Client: The target is an Rrf2 family transcriptional regulator from Spirochaetota: MKMKLSTRTRYGLRMLIALAKKFNQGPYQISEISRLEEISEKYLGQISIILRNNGIIESTRGSQGGFYLTKDPALLNLKDIVEILEGDISLVSCSDINGECNRTSQCVTKDIWEEVNNAIKSTLSKYTLQDIVDLSNTKDGEMFYI

The starting antibody Fv is: VH: DVQLQESGPSLVKPSQTLSLTCSVTGDSDSLGAWSWIRKFPGNRLEYMGYVSRLGRTYYNPSLKSRISITRDTSKNQYYLDLNSVTTEDTATYYCANLQEGYWGQGTLVTVSA VL: DIVLTQSPATLSVTPGNSVSLSCRASQSLGYMLHWYQQKSHESPRLLIKYADEPASGIPSRFRGRGRGTRFRLSINSVETEDFGMYFCQQYMSRHLTFGGGTKLEIK

Modelled complex:
């Protein structure tokens, strides 16, 4: 059981913040994102596949190509972003789609872990991508990382 | 399950402030923003704006000078204030979470002398 | 503002037949368009998310298609409970807008 966000999720969020700051300003080149965020173009390319497949970004091709958000960052919830990048936010992998969860295994504590998972999702759902951009702007006088 | 209920006066006089409350019950903790929408006679829908759980707002520019959307997170309630109403503000008012498609039942507010 | 134009304004159909409703956007939405149903004396009900994803509990006879500026809602084998208003709604800009609606009525 992991209690940390993956590198993919942390870097994916930094990529999305960069795109949100330029929303409706045309495509943002991968090389420029790579330079500013200090993430390799190869890794940004891998992250972009996930984000495109889930409809969060689109791309344009050509020498002036790049990425852009498909919708207003004010409509894009942080819970949804984290679930796309991290996968299901679950402390217990026992999911009873067809009754395969054994009653004698992890089912006794399932309600507790569901409560914790719901608290995590509830906290993440308070924020949109635009909120994160706005928080970043109010702290412009300080250097920090995501 | 999430349930939304609008409440407030059904009749408001011109030039007064229309004030409505949206009460949210059920498992709403994963829902981020709460919107107000109104439906005019003739079935035209108008988006009015939202407030997030952080208190961030967006208002329709056509209403910007007259509208205020606020919240009380301890009561899980969301409020609409629309100032200086006229008869053209007569409509059915809905609160909603538009990401997941949860709507209240709506409340008809008539503005007349 | 993103303007959504729905056609036809009214569509008469005999139950059991199939219909298609149109929504046209004034600019490209990609697939950021939702469809709602509103019956008399009821609240709007989300039918289709993101152009083609049925919302939870929506019967399979409702299908959405389209991308960009042109979208359709199809209802196969219309049932008597399907009569009412249908609205499209863009979900691309925070200034959300709705179409003028299509009334589906019994022929």
């Amino acid at each position: 059981m992991k209690m940390k966000l993956s590198t993919r999720t942390r870097y994916g969020l930094r990529m999305l913040i960069a795109l949100a700051k330029k929303f409706n300003q045309g495509p943002y080149q991968i090389s420029e994102i790579s330079r500013l965020e200090e993430i390799s173009e190869k890794y940004l390319g891998q992250i972009s596949i996930i984000l495109r497949n889930n409809g969060i970004i689109e791309s344009t091709r050509g020498s002036q190509g790049g990425f852009y958000l498909t919708k207003d960052p004010a409509l894009l919830n942080l819970k949804d972003i984290v679930e796309i990048l991290e996968g299901d936010i679950s402390l217990v992998s026992c999911s009873d789609i067809n009754g395969e969860c054994n009653r004698t295994s992890q089912c006794v504590t399932k309600d507790i872990w569901e409560e914790v998972n719901n608290a995590i999702k509830s906290t993440l759902s308070k924020y949109t991508l635009q909120d994160i951009v706005d928080l970043s702007n109010t702290k412009d006088g300080e250097m920090f990382y995501i | 399950d999430v349930q939304l209920q609008e409440s407030g006066p059904s009749l408001v006089k011109p030039s007064q402030t229309l004030s409505l409350t949206c009460s949210v019950t059920g498992d709403s903790d994963s829902l981020g923003a709460w919107s107000w929408i109104r439906k005019f006679p003739g079935n035209r829908l108008e988006y009015m704006g939202y407030v997030s759980r952080l208190g961030r707002t967006y208002y329709n520019p056509s209403l910007k000078s007259r509208i205020s959307i606020t919240r009380d997170t301890s009561k899980n309630q969301y409020y609409l204030d629309l100032n200086s109403v006229t008869t053209e503000d007569t409509a059915t008012y809905y609160c909603a979470n538009l990401q997941e498609g949860y709507w209240g039942q709506g409340t008809l507010v008539t503005v007349s002398a | 503002d993103i303007v959504l134009t729905q056609s036809p304004a009214t569509l008469s159909v005999t139950p059991g037949n199939s219909v298609s409703l149109s929504c046209r956007a004034s600019q490209s939405l990609g697939y950021m368009l939702h469809w709602y149903q509103q019956k008399s004396h009821e609240s709007p009900r989300l039918l289709i998310k993101y152009a083609d994803e049925p919302a939870s509990g929506i019967p399979s006879r409702f299908r959405g298609r389209g991308r960009g500026t042109r979208f359709r809602l199809s209802i196969n084998s219309v049932e008597t409970e399907d009569f009412g208003m249908y609205f499209c709604q863009q979900y691309m800009s925070r200034h959300l807008t709705f179409g003028g609606g299509t009334k589906l009525e019994i022929k």

Where do they meet?

Consultant: VH faces the target's helical stretch from Ser122 to Asp134, while VL mainly covers the loop from Thr70 to Leu75. Numbering is sequential along each chain, and residues without a VH or VL label are the target's. All structures and binding changes here are computed, not measured.

Client: What does VL Ser93→Arg do? That CDR-L3 serine only grazes Asp72 and Leu75.

Consultant: The mutant is predicted to bind about as tightly as the start, which remains the baseline. The arginine rests on Phe23 and hydrogen-bonds to the Thr70 backbone, but VH Asp29 loses its bonds to Ser122 and Ser125, so gains and losses may cancel.

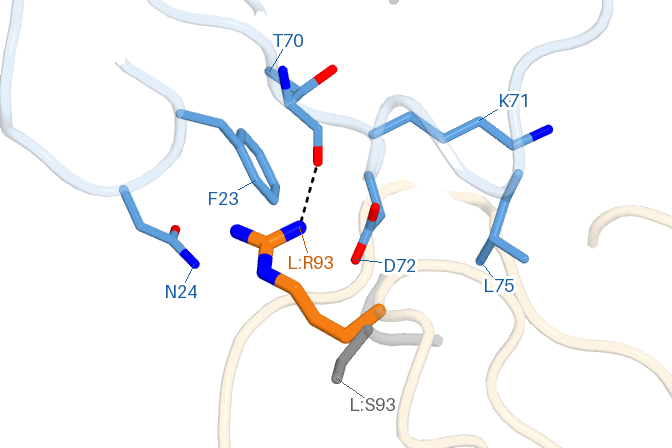
VL Ser93→Arg near Phe23, Thr70 and Asp72, with the old side chain gray, the new one orange and target residues blue. Throughout, dashed lines are the polar contacts of just the one model drawn; the description keeps to bonds found in a majority of the models.

Client: And VL Leu96→Tyr, where the leucine just brushes Leu75?

Consultant: It is predicted to bind far more weakly. No reliable pose emerges, so contacts cannot tell us why.

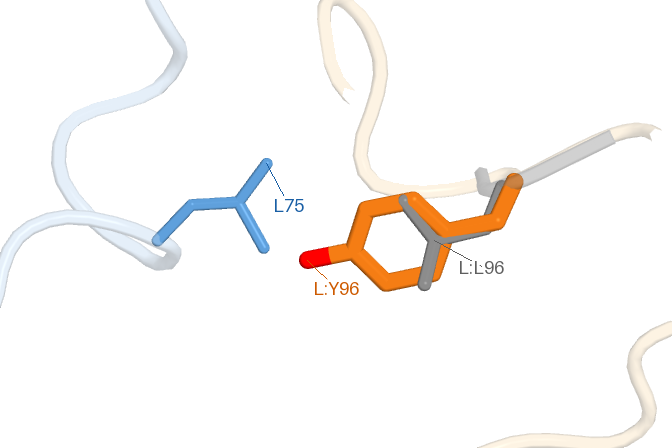
VL Leu96→Tyr beside Leu75, overlaid on the baseline pose.

Client: Take VH Tyr50→Asn/VH Arg56→Asn/VL Ser93→Leu/VL Arg94→Leu. VH Tyr50 and VL Ser93 make only glancing contact, but VH Arg56 forms salt bridges with Asp131 and Asp134, and VL Arg94 with Asp72.

Consultant: This mutant is predicted to bind more weakly. VH Asn50 has no steady partner, VH Asn56 hydrogen-bonds to Asp134, VL Leu93 meets Phe23, and VL Leu94 lies against Asp72 and Leu75. Giving up charge pairing at both acidic patches may be the cost, though no edit is isolated.

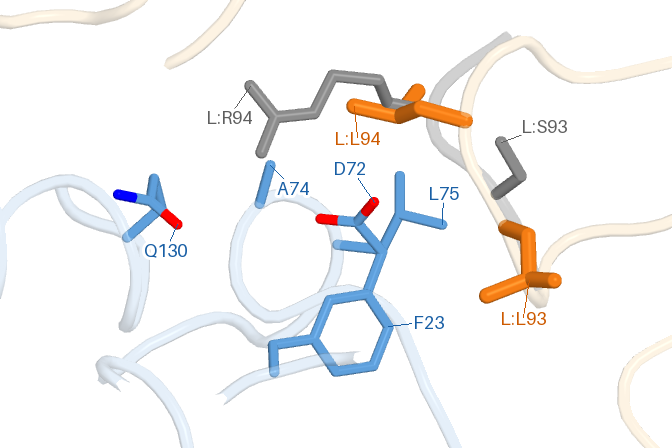
VL Ser93→Leu/VL Arg94→Leu with Phe23, Asp72 and Leu75.

Client: What about VH Ser30→Ile/VL Ser93→Arg? The VH serine sits against Lys79, and the VL serine skims Asp72 and Leu75.

Consultant: The pair is predicted to bind more weakly. VL Arg93 again reaches Phe23 and Thr70, while VH Ile30 hardly meets the helix and VH Arg53 loses a hydrogen bond to Ser122. Since VL Arg93 alone is neutral, the branched isoleucine probably fits poorly in this setting.

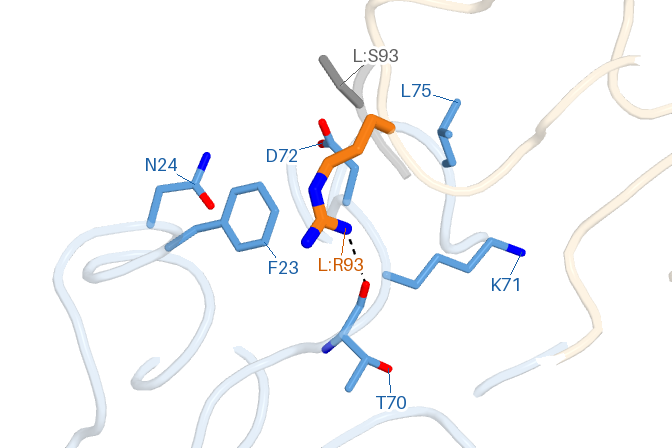
VL Ser93→Arg with Phe23, Thr70 and Asp72.

Client: Consider VL Tyr91→Ile/VL Arg94→Leu. The tyrosine leans on Leu75, and the arginine holds Asp72 and touches Ala74.

Consultant: The mutant is predicted to bind much more weakly, with no trustworthy pose. Leucine cannot pair with the charge on Asp72, which may contribute.

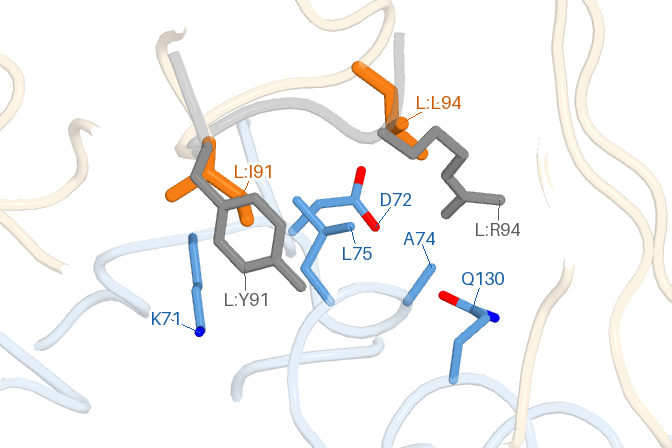
VL Tyr91→Ile/VL Arg94→Leu with Asp72, Ala74 and Leu75.

Client: How does VH Leu31→Met/VL Tyr91→Leu fare? The VH leucine grazes Ser125, and the tyrosine again starts against Leu75.

Consultant: It too is predicted to bind far more weakly. Its placement is uncertain, leaving the cause unexplained.

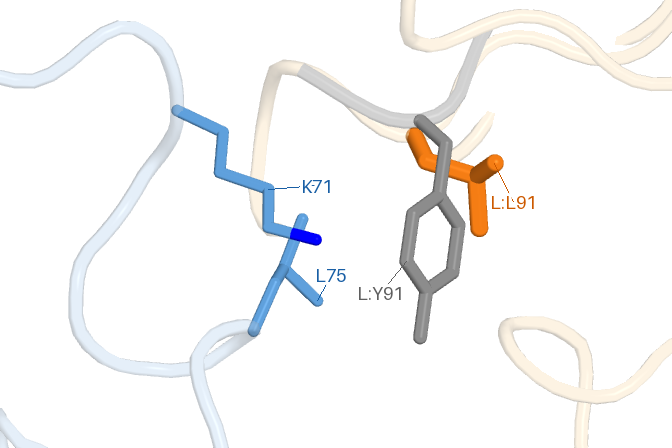
VL Tyr91→Leu near Lys71 and Leu75, overlaid on the baseline pose.

Client: And VH Arg56→Phe/VL Leu96→Tyr? The arginine pairs with Asp131 and Asp134, and the leucine brushes Leu75.

Consultant: This mutant is predicted to bind more tightly and becomes the baseline. The pose shifts: VH Phe56 lies against Asp134 and Leu135, VL Tyr96 presses on Leu75, and VL Arg94 reaches Gln130. Covering nonpolar surface plausibly repays the lost salt bridges. VL Tyr96 fares badly alone, so it seems to depend on VH Phe56, whose effect by itself is unknown.

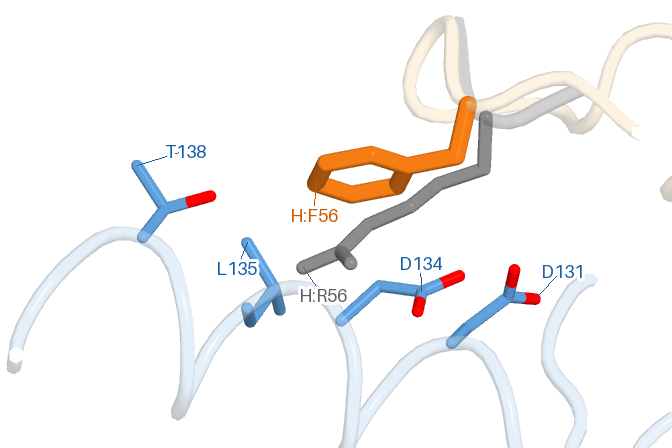
VH Arg56→Phe with Asp131, Asp134 and Leu135, the earlier binder overlaid on the new pose.

Client: What of VH Gly32→Ser/VH Leu54→Gln/VL Met92→Ile/VL Arg94→Met? The glycine skims Lys126, and the leucine covers Tyr127, Asp131 and Leu135. The methionine's backbone bonds to Asp72, and the arginine holds Asp72 and Gln130.

Consultant: It is predicted to bind far more weakly, and its pose is unresolved. Putting a polar group against a partly hydrophobic patch could hurt, as could removing the salt bridge.

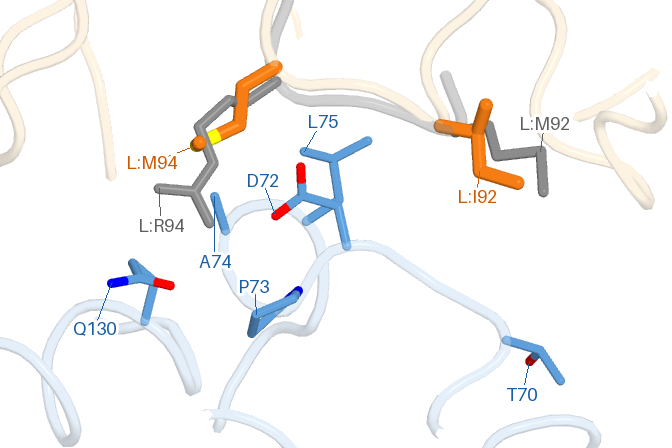
VL Met92→Ile/VL Arg94→Met near Asp72 and Gln130, overlaid on the baseline pose.

Client: What happens with VL Met32→Asn? That CDR-L1 methionine rests against Lys71.

Consultant: The mutant is predicted to bind more tightly, so it takes over as the baseline. The asparagine hydrogen-bonds to Lys71. A short amide probably suits this polar edge better than a long, greasy side chain.

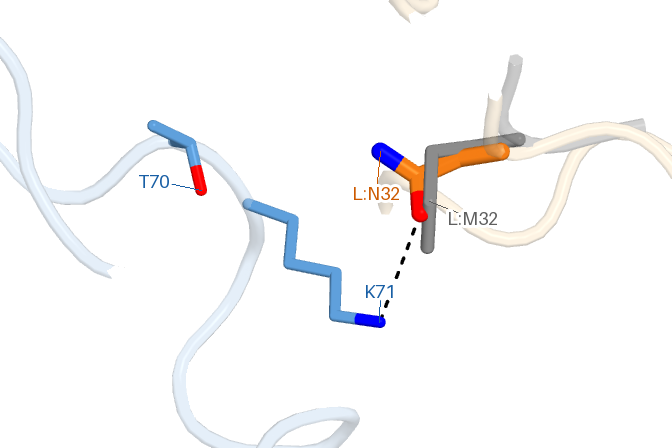
VL Met32→Asn beside Thr70 and Lys71.

Client: Then VH Ser30→Tyr/VL Asn32→Ile/VL Arg94→Thr/VL Tyr96→Phe? In that order, the old residues contact Ser122, Lys71, Asp72 with Gln130, and Leu75.

Consultant: That combination is predicted to bind much more weakly, without a dependable pose. It removes the side chains that bond to Lys71, Asp72 and Gln130, a plausible cause, although the blame cannot be divided.

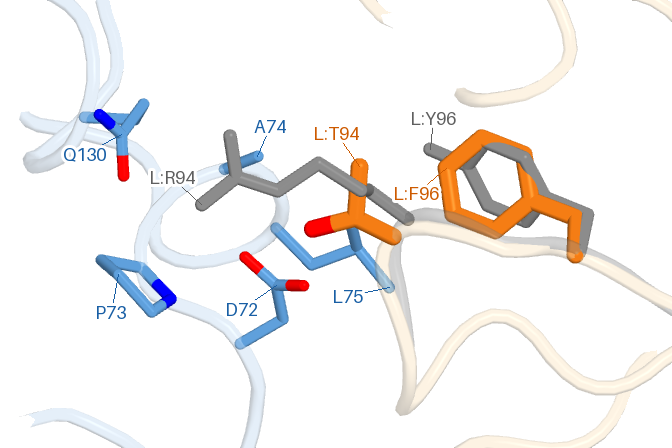
VL Arg94→Thr/VL Tyr96→Phe near Asp72, Leu75 and Gln130, overlaid on the baseline pose.

Client: How about VH Leu31→Gly/VH Ala33→Pro/VL Tyr91→Val/VL Met92→Gln? The leucine grazes Lys126 and the alanine has no steady contact. The tyrosine meets Leu75, while the methionine touches Lys71 and bonds to Asp72 through its backbone.

Consultant: Together they are predicted to bind more tightly, and all four enter the baseline. VL Gln92 hydrogen-bonds to Asn24, and VL Val91 keeps the Leu75 contact, so a ring is not essential there. VH Gly31 and VH Pro33 make only faint contact but may reshape CDR-H1, where VH Asp29 now bonds to Ser122. VL Asn32 trades its Lys71 bond for one to the Thr70 backbone. The new polar links may help, but the credit belongs to the set.

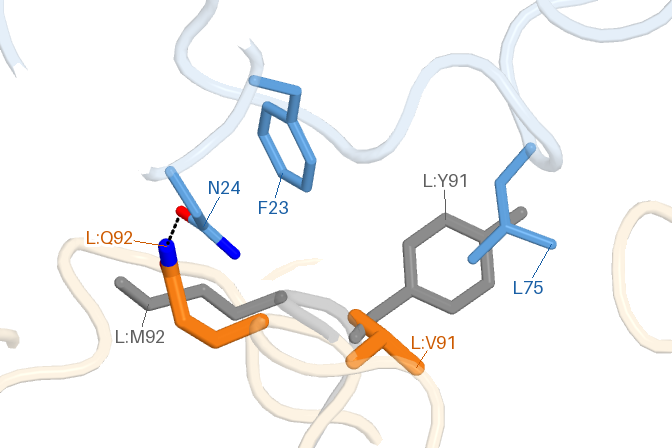
VL Tyr91→Val/VL Met92→Gln with Phe23, Asn24 and Leu75, the earlier binder overlaid on the new pose.

Client: And VH Arg53→Tyr? The arginine lies along Lys126 and Tyr127, close to the lysine's positive charge.

Consultant: Predicted binding is essentially unchanged, and the baseline stands. Tyrosine covers the same two residues, suggesting that packing matters more here than relieving the repulsion.

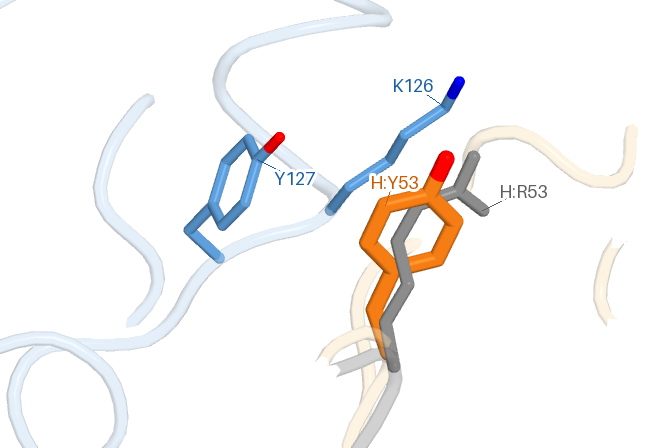
VH Arg53→Tyr against Lys126 and Tyr127.

Client: What does VL Ser93→Arg do on this baseline, where the serine skims Asn24?

Consultant: It is predicted to bind about equally well and is not kept. The arginine also just skims Asn24, apparently adding nothing.

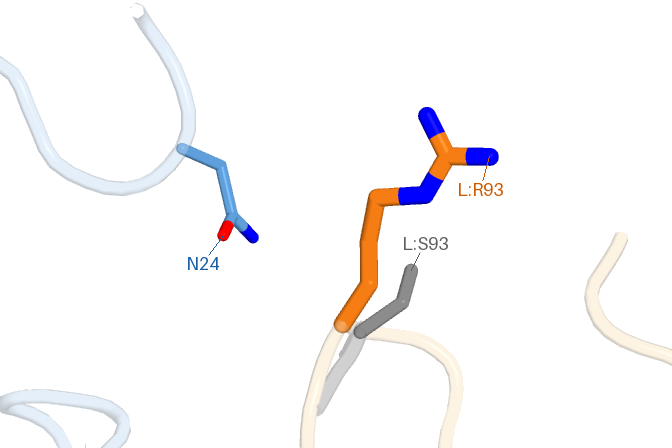
VL Ser93→Arg near Asn24.

Client: And VH Ser30→Ile, now that this serine has no steady contact?

Consultant: The prediction stays about level, so the serine remains. Isoleucine finds no partner either, which may be why it is tolerated here.

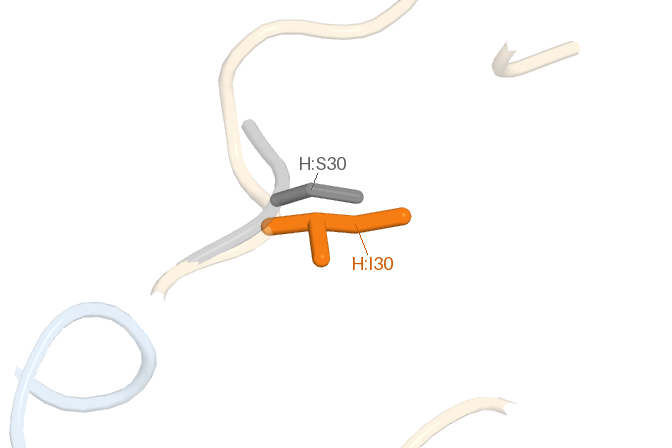
VH Ser30→Ile, with no target residue close enough to draw.

Client: What about VH Ser28→Gly/VH Arg53→Tyr/VH Leu54→Ile/VL Tyr96→Gly? The serine grazes Lys126, the arginine covers Lys126 and Tyr127, and the leucine covers Tyr127, Asp131 and Leu135. The tyrosine sits on Leu75 and hydrogen-bonds to Asp72.

Consultant: This mutant is predicted to bind far more weakly. VH Tyr53 and VH Ile54 preserve the packing, and new salt bridges form to Lys126 and Lys71. However, neither glycine holds the target, VH Gln99 leaves Leu75, and VL Gln92 loses a bond to Asn24. Removing the VL Tyr96 ring is the likeliest cause, though it is not isolated.

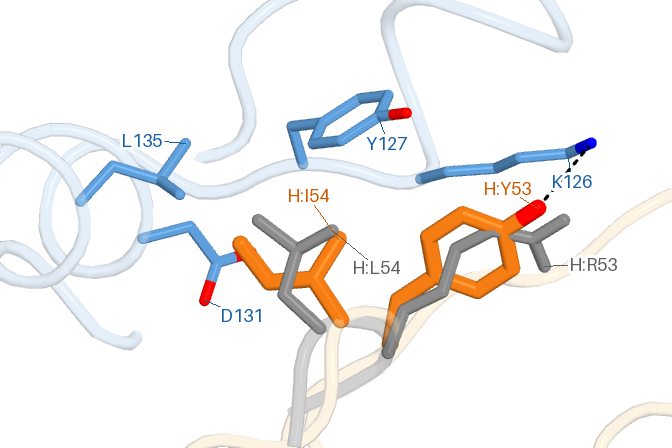
VH Arg53→Tyr/VH Leu54→Ile with Lys126, Tyr127, Asp131 and Leu135.

Client: Which design comes out best overall?

Consultant: The current baseline, which is predicted to bind far more tightly than the start and has a confidently modelled interface. It carries VH Leu31→Gly/VH Ala33→Pro/VH Arg56→Phe/VL Met32→Asn/VL Tyr91→Val/VL Met92→Gln/VL Leu96→Tyr.

Its sequence is: VH: DVQLQESGPSLVKPSQTLSLTCSVTGDSDSGGPWSWIRKFPGNRLEYMGYVSRLGFTYYNPSLKSRISITRDTSKNQYYLDLNSVTTEDTATYYCANLQEGYWGQGTLVTVSA VL: DIVLTQSPATLSVTPGNSVSLSCRASQSLGYNLHWYQQKSHESPRLLIKYADEPASGIPSRFRGRGRGTRFRLSINSVETEDFGMYFCQQVQSRHYTFGGGTKLEIK

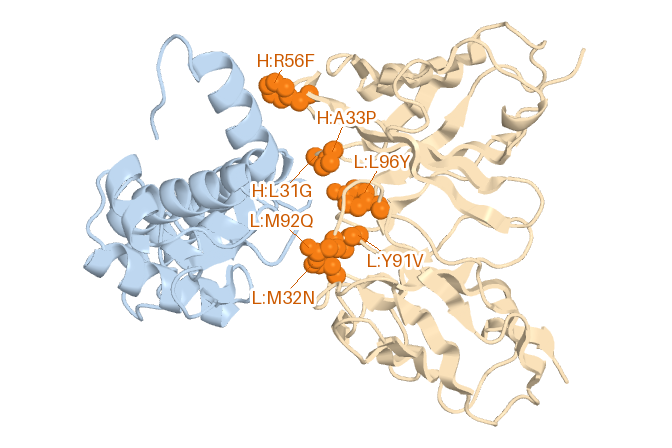
The final complex, with the target pale blue, the binder pale orange and side chains that differ from the start as orange spheres.

Client: So what does this target want from a binder?

Consultant: On the helix, the predictions favor nonpolar cover around Tyr127 and Leu135 from VH Leu54 and VH Phe56, with a large side chain at VH position 53. On the loop, they favor VL Arg94 paired with Asp72, and VL Val91 and VL Tyr96 against Leu75, the tyrosine in company with VH Phe56. At the polar rim, they favor amides: VL Asn32 by Thr70 and Lys71, and VL Gln92 by Asn24.

Avoid replacing VL Arg94, since every mutant lacking it is predicted to bind more weakly, albeit always alongside other edits. Stripping the side chain from VL position 96 also looks risky, and extra bulk at VH position 30 or VL position 93 brings no predicted gain.